Designing a minibinder against a Halomonas Rieske domain-containing protein

The target is a Rieske domain-containing protein from Halomonas, and the sequence used here may represent just one domain of it.

Target sequence: MDIKSFNVNNPANVLITIPSENKRAIMYVNLDSLDIFNDKCKHRGGPIHLCYKDAENVDRCPWHDHKIKNRKKIDYITAVYIPSTGKLKIINNQDSDAPWPIKIIYNNLIEIRSLL

The site consists of several strands and their neighbouring loops. It offers backbone groups at A79 and Y81, hydrophobic side chains at V80, I82 and I91, and positive charges at K87 and K89. All structures and binding outcomes described here come from computation, so experiments could tell a different story.

Starting binder, 91 residues: MVKIEKKIDKDGKLTIRVLGDDGNLVVFERINNAIYVPDYGKVKNPKKLKVIKLSKEEKEIAILVLEFVKEDADEKMKKFIDKAIKVIKSQ

Predicted starting complex, target first:
Amino acid sequence: MDIKSFNVNNPANVLITIPSENKRAIMYVNLDSLDIFNDKCKHRGGPIHLCYKDAENVDRCPWHDHKIKNRKKIDYITAVYIPSTGKLKIINNQDSDAPWPIKIIYNNLIEIRSLL
Amino acid sequence: MVKIEKKIDKDGKLTIRVLGDDGNLVVFERINNAIYVPDYGKVKNPKKLKVIKLSKEEKEIAILVLEFVKEDADEKMKKFIDKAIKVIKSQ
């Protein structure tokens, strides 16, 4: 079991990978909610978190323009968020002896813009 | 004494409340694998709760949340959390 803990100011997007399992998840951290979805497009694993809307307001994966119908929930990551302190804990639920740490790519476009 | 109440709404959101005799409280909400801790601390007029047995999975989640809250808790809250974990494990 691998655990990552850090502080996150809502709203934020957190990109989570487990490279050994070829898995990527996107987590949306908000004041009143925490949502974790699969980030790999069904077609060839394109980045769902970067989807765009076409002229008919349909979400599409940017790699091959496949329609994103439903965001799929995942079961291999558990997350606990305490909004009053900003503390976030992310846990790999997979029972493995292998040294496959969660790699977190913290992706907060709002914070990136404020640094500029 | 530690008392535990749970509620599951029609959308599958699990709410668990852990309350001590001294008014210390931890409340958390879970949908799927996302767990949200809206607040914790001491309440002045704690509602009476009943002792509710948690499932194996619910116990694991409750202990996880309690350990996480404990990391920054003051000494009184740490003692409450330790007691609460012991009660949950003994169910």
């Amino acid at each position: 079991m691998d655990i990552k803990s850090f502080n996150v100011n809502n709203p934020a997007n957190v990109l989570i990978t487990i490279p050994s399992e070829n898995k990527r998840a996107i987590m949306y951290v908000n004041l009143d909610s925490l949502d974790i979805f699969n980030d790999k497009c069904k077609h060839r694993g394109g980045p769902i978190h970067l989807c765009y809307k076409d002229a008919e307001n349909v979400d599409r994966c940017p790699w091959h323009d496949h329609k994103i119908k439903n965001r799929k929930k995942i079961d291999y990551i558990t997350a606990v968020y305490i909004p009053s302190t900003g503390k976030l804990k992310i846990i790999n639920n997979q029972d493995s002896d292998a040294p496959w740490p969660i790699k977190i790519i913290y992706n907060n476009l709002i914070e990136i813009r404020s640094l500029l | 004494m530690v008392k535990i109440e749970k509620k599951i709404d029609k959308d599958g959101k699990l709410t668990i409340r852990v309350l001590g005799d001294d008014g210390n409280l931890v409340v958390f909400e879970r949908i799927n694998n996302a767990i949200y801790v809206p607040d914790y601390g001491k309440v002045k007029n704690p509602k009476k709760l009943k002792v509710i047995k948690l499932s194996k999975e619910e116990k694991e989640i409750a202990i996880l949340v309690l350990e996480f809250v404990k990391e920054d808790a003051d000494e009184k809250m740490k003692k409450f959390i330790d007691k609460a974990i012991k009660v949950i494990k003994s169910q």

The binder's fourth strand pairs with the target, with I35 and V37 making backbone hydrogen bonds to the target's A79 to Y81 stretch. Its first helix lies across the hydrophobic side chains and the lysines. Each design is made from, and compared with, the best so far, called the baseline. Mutations always refer to the binder.

What does D72T do in the first helix?

Prediction: Expected affinity stays about the same. Binder D72 forms a salt bridge with target K87, while threonine touches that lysine without pairing charges. This salt bridge appears dispensable, and the starting design remains the baseline.

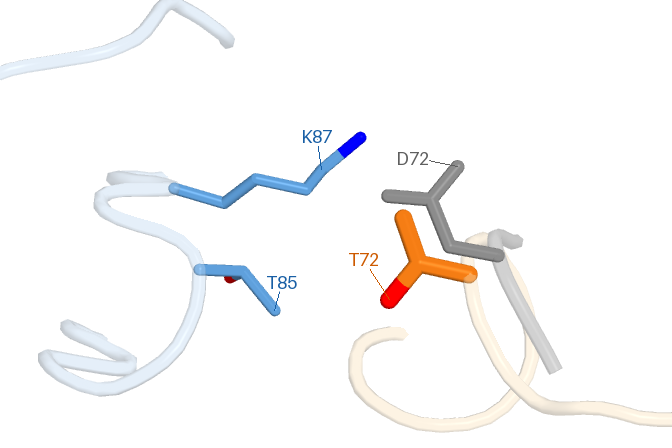
D72T beside target T85 and K87, with the old side chain in gray, the new one in orange and target residues in blue. Only one of the repeated predictions is pictured each time, with dashes for its possible hydrogen bonds; a bond that most other predictions lack is treated as absent in the text.

How does Y36Q fare in the fourth strand?

Prediction: The design comes out level with the baseline and is not kept. Binder Y36 rests against target L31, D32, Y81 and P83 and hydrogen-bonds to the L31 backbone. Glutamine instead bonds to the backbone of target N30 and S33 and touches S33 and L34, while binder N33 gains a bond to the target I74 backbone. The new polar contacts may offset the loss of the ring.

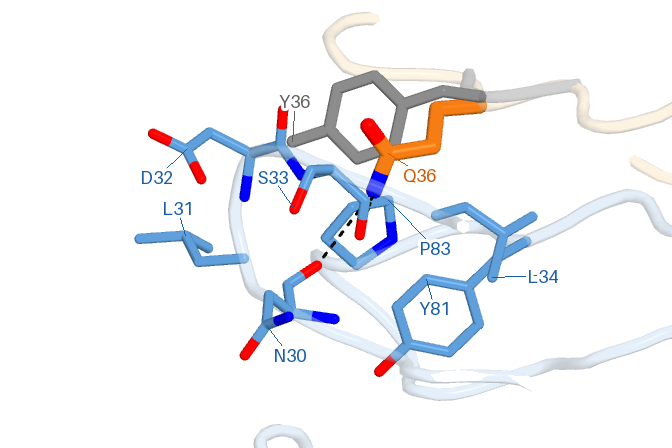
Y36Q with target N30 to L34, Y81 and P83.

What happens with N33Y+V65L+F68Q?

Prediction: The modelled interface deteriorates sharply, and the binder can no longer be placed reliably. In the baseline, binder N33 hydrogen-bonds to the backbone of target D75 and I77, binder V65 grazes target V80, and binder F68 covers target V80, I82 and K87 to K89. Losing either the amide or the aromatic ring could matter, but their effects cannot be separated here.

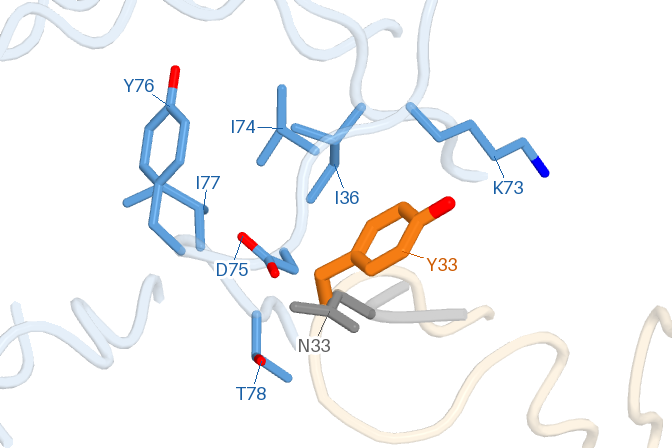
N33Y with target I36 and K73 to T78.

Does Y40F, in the fifth strand, make a difference?

Prediction: Modelled binding is essentially unchanged, so tyrosine stays. Either ring lies against target I82, which suggests that the hydroxyl contributes little.

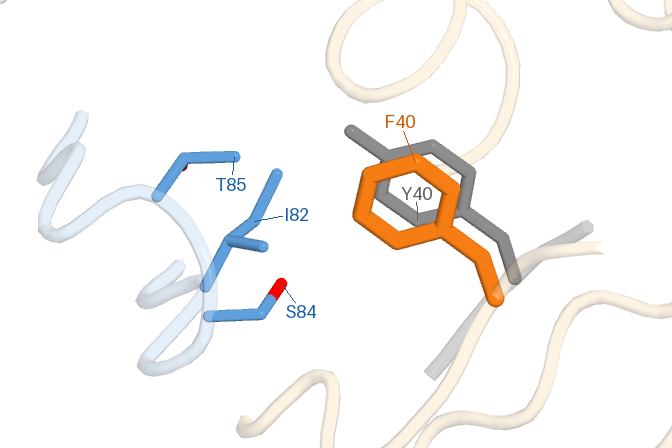
Y40F near target I82, S84 and T85.

What follows from the charge reversal E71K?

Prediction: This design is predicted to bind more weakly. Binder E71, on the first helix, forms salt bridges with target K87 and K89. Lysine gives these up and brings a positive charge close to K89, probably turning attraction into repulsion.

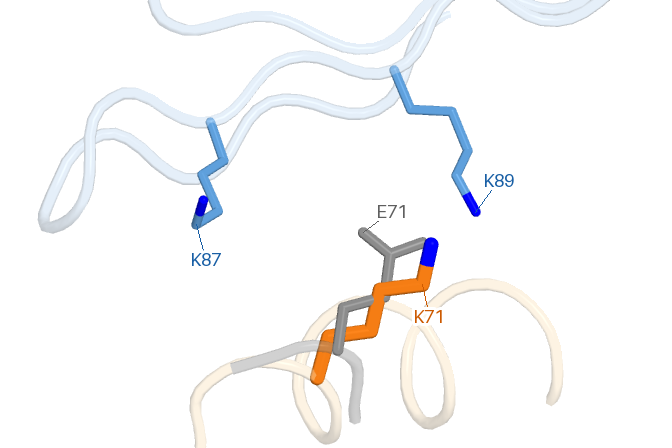
E71K with target K87 and K89.

What is the effect of L64R on the same helix?

Prediction: The mutation is expected to reduce affinity. Binder L64 sits against target V80 and I91, whereas arginine only brushes target M1 and I91. A long, charged side chain seems a poor substitute for leucine on this nonpolar surface.

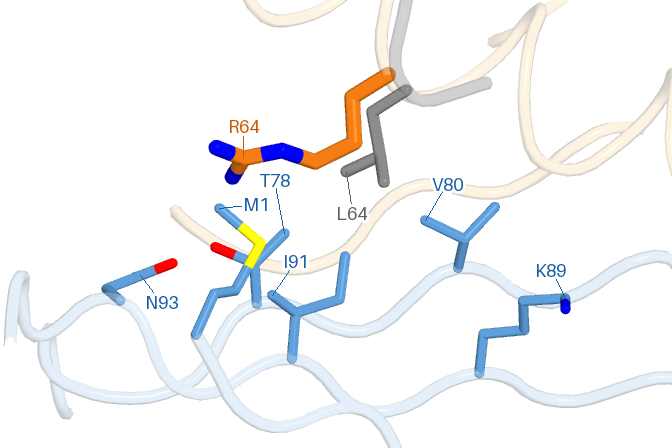
L64R with target M1, T78, V80, K89, I91 and N93.

How does V37T+Y40L+E71R compare?

Prediction: It comes out far behind, with no dependable model of the bound state. In the baseline, binder V37 and Y40 both contact target I82, and binder E71 pairs with the target lysines. The charge reversal is a plausible contributor, given E71K, but a more polar residue at 37 and the loss of the ring at 40 may add to it.

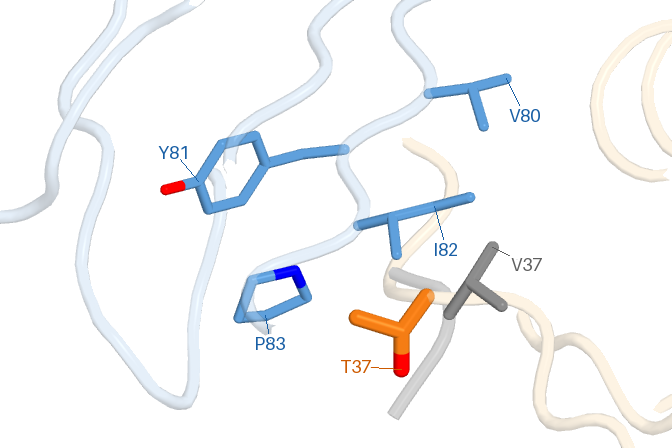
V37T alongside target V80 to P83.

What does Y36K bring?

Prediction: There is no clear change in expected affinity, and the baseline stands. Lysine hydrogen-bonds to the backbone of target D32 and keeps contact with P83, but gives up the tyrosine's contacts with target L31 and Y81. As with glutamine, a long side chain with a polar tip seems able to replace the ring.

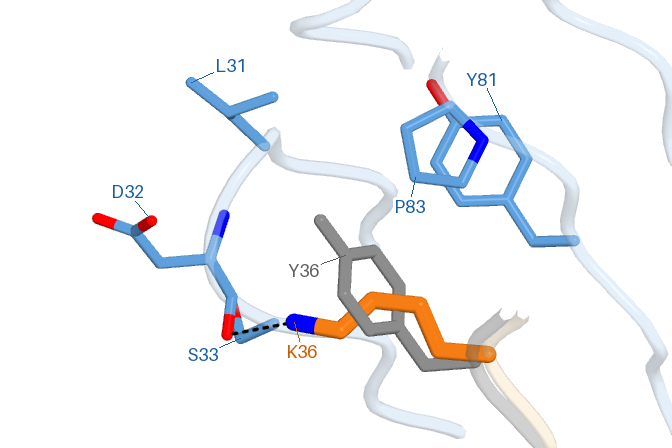
Y36K with target L31, D32, S33, Y81 and P83.

What happens with N33I alone?

Prediction: The mutation is predicted to impair binding severely, leaving no trustworthy placement for the binder. From its loop, binder N33 hydrogen-bonds to the backbone of target D75 and I77, and its own backbone pairs with target A79. The isoleucine side chain cannot form hydrogen bonds, and its branching may crowd the loop. The asparagine therefore looks like an anchor.

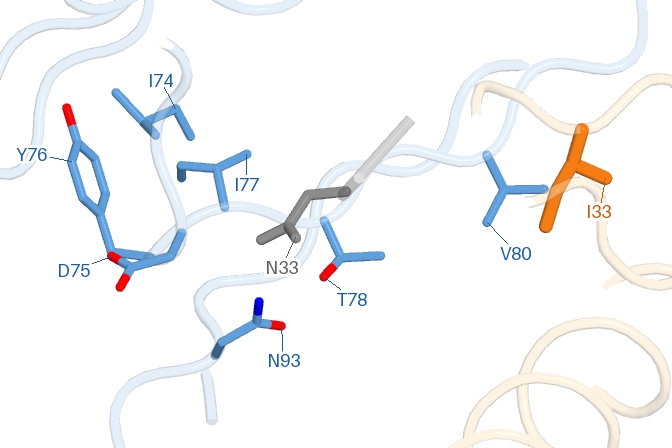
N33I, laid onto the baseline's pose, with target I74 to T78, V80 and N93.

How does Y36L fare?

Prediction: The modelled interface improves, and this design becomes the baseline. Leucine loses the hydrogen bond to target L31 and nestles against target D32, S33, Y81 and P83. Nearby, binder N33 gains a hydrogen bond to target T78 and loses its packing against D75. A compact hydrophobic side chain may fit beside the target's tyrosine and proline rings better than a bulky or polar-tipped one.

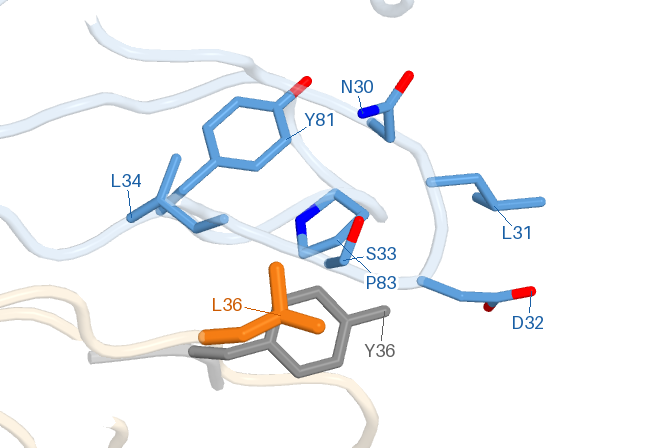
Y36L with target N30 to L34, Y81 and P83.

What does L36N do at that position?

Prediction: It falls behind the new baseline, so leucine stays. Asparagine makes only glancing contact with target D32, S33, L34 and Y81. It is close to leucine in size but polar, and it may be too short to form the backbone hydrogen bonds that glutamine and lysine make.

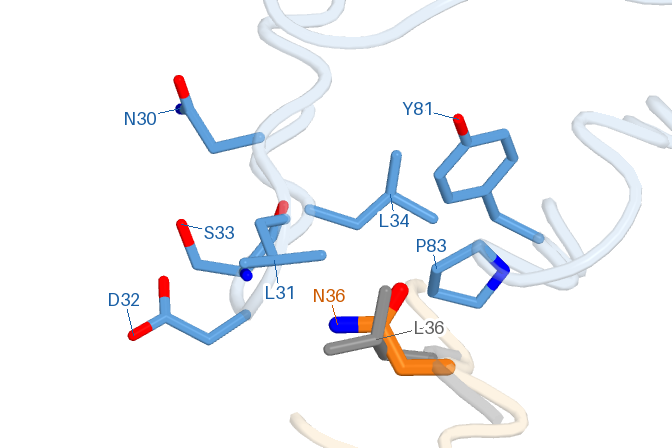
L36N with target N30 to L34, Y81 and P83.

How does Y40F behave with binder L36 in place?

Prediction: Modelled binding again holds steady, and the mutation is not carried forward. Phenylalanine keeps the contact with target I82 and also reaches T85, with no evident benefit.

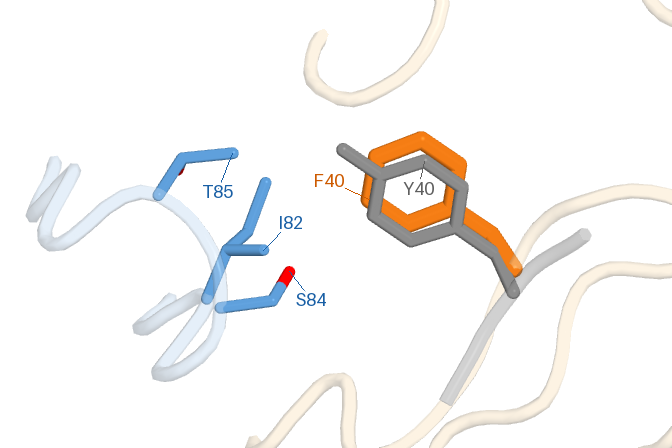
Y40F with target I82, S84 and T85.

What comes of N33P+L64E+E71H?

Prediction: This design is predicted to bind far more weakly. Binder P33 keeps the backbone pairing with target A79 and touches I36 and I74, but the hydrogen bonds to target D75, I77 and T78 disappear. Binder E64 retains target I91 but not V80, binder H71 makes no lasting contact, and binder N32 loses touch with target K73. Hydrogen bonding, hydrophobic contact and charge pairing all suffer together, so no single mutation can be blamed.

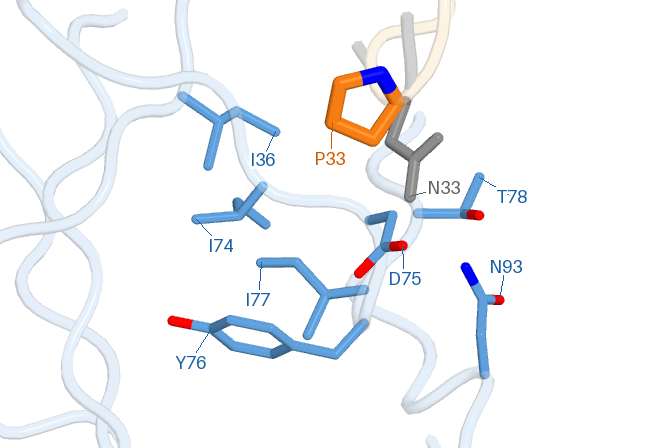
N33P with target I36, I74 to T78 and N93.

What is the effect of E5D+V18A+Y40N?

Prediction: The combination is expected to enhance affinity and becomes the baseline, retaining L36. Binder N40 exchanges the ring's contact with target I82 for a hydrogen bond to target S84. Binder positions 5 and 18, in the first and second strands, have no consistent contact with the target before or after. Meanwhile, binder F68 shifts from target I82 and K87 toward I3 and I91, and binder N33 loses its bond to target T78. The bond to S84 is a possible explanation, but the other mutations may act through the binder's fold, and none of the three is tested alone.

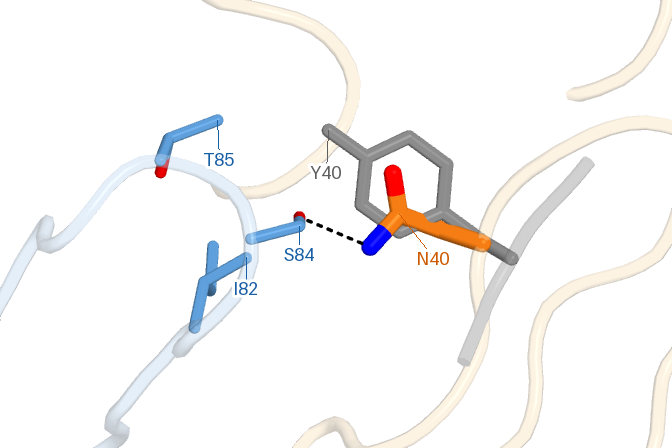
Y40N near target I82, S84 and T85.

What does F68D do next to the target's lysines?

Prediction: The modelled interface deteriorates. Binder F68 contacts target I3, V80, K89 and I91. Aspartate forms salt bridges with target K87 and K89 and a backbone hydrogen bond with K87, but leaves the hydrophobic residues behind. The added charge pairing apparently cannot repay the lost nonpolar contact.

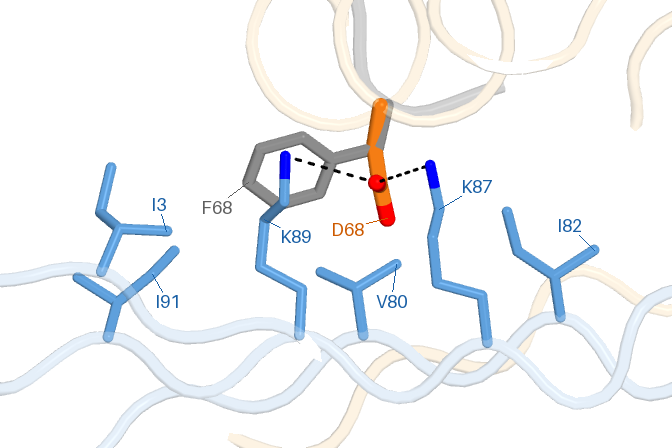
F68D with target I3, V80, I82, K87, K89 and I91.

How does E71N compare with the baseline?

Prediction: It is predicted to impair binding. The shorter, neutral asparagine loses the salt bridges to target K87 and K89 and finds no stable partner. Binder N40 also loses its bond to target S84, and binder F68 moves from target I3 and I91 back to I82, K87 and L88. Taken with E71K, this suggests that the negative charge is useful in itself, beyond avoiding repulsion.

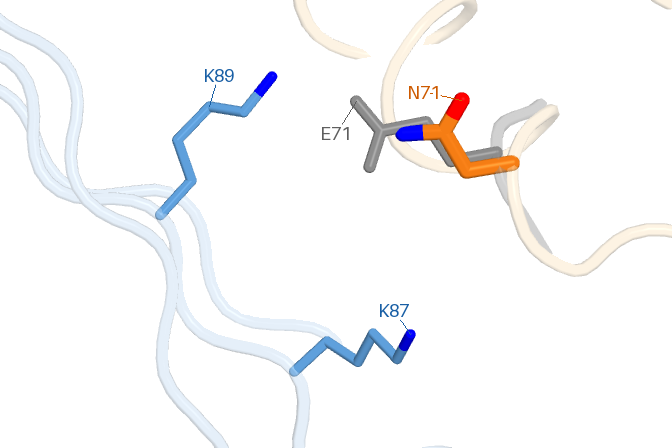
E71N with target K87 and K89.

What happens with N32E+F68Y+E71R?

Prediction: The design comes out far behind, and the baseline is retained. Binder E32 touches target K73, as the asparagine does. Binder Y68 keeps target V80 and K89 but loses I3 and I91. Binder R71 replaces the glutamate's salt bridges with a positive charge near target K89, and binder D72 loses its salt bridge to target K87. The charge reversal likely contributes, although its share is not isolated.

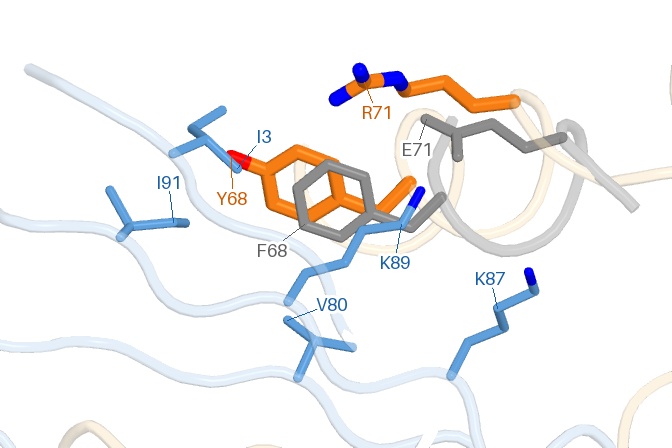
F68Y and E71R with target I3, V80, K87, K89 and I91.

The best design overall is E5D+V18A+Y36L+Y40N. It is predicted to bind far more tightly than the starting design, and its interface is modelled with confidence.

Final sequence: MVKIDKKIDKDGKLTIRALGDDGNLVVFERINNAILVPDNGKVKNPKKLKVIKLSKEEKEIAILVLEFVKEDADEKMKKFIDKAIKVIKSQ

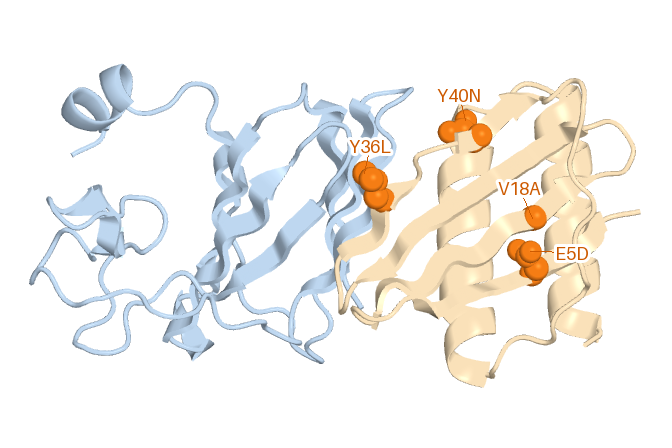
The whole final complex, with the target in pale blue, the binder in pale orange and the side chains that differ from the start as orange spheres.

What does this target want from a binder?

The predictions favor a binder whose strand pairs with target A79 and Y81, here through binder I35 and V37, with an asparagine at binder position 33 to hydrogen-bond to the target backbone around I74 to I77. Leucine is the best of the residues tried at binder position 36, beside target Y81 and P83. On the helix, they favor hydrophobic L64 and aromatic F68 over the target's V80 and I91 patch, and glutamate at 71 facing target K87 and K89. Asparagine at binder position 40 is favored in the company of D5 and A18, while position 72 tolerates threonine.

The predictions argue against replacing binder N33 with a hydrophobic residue, putting a short polar side chain in place of L36, introducing charge at 64 or 68, and neutralizing or reversing the charge at 71.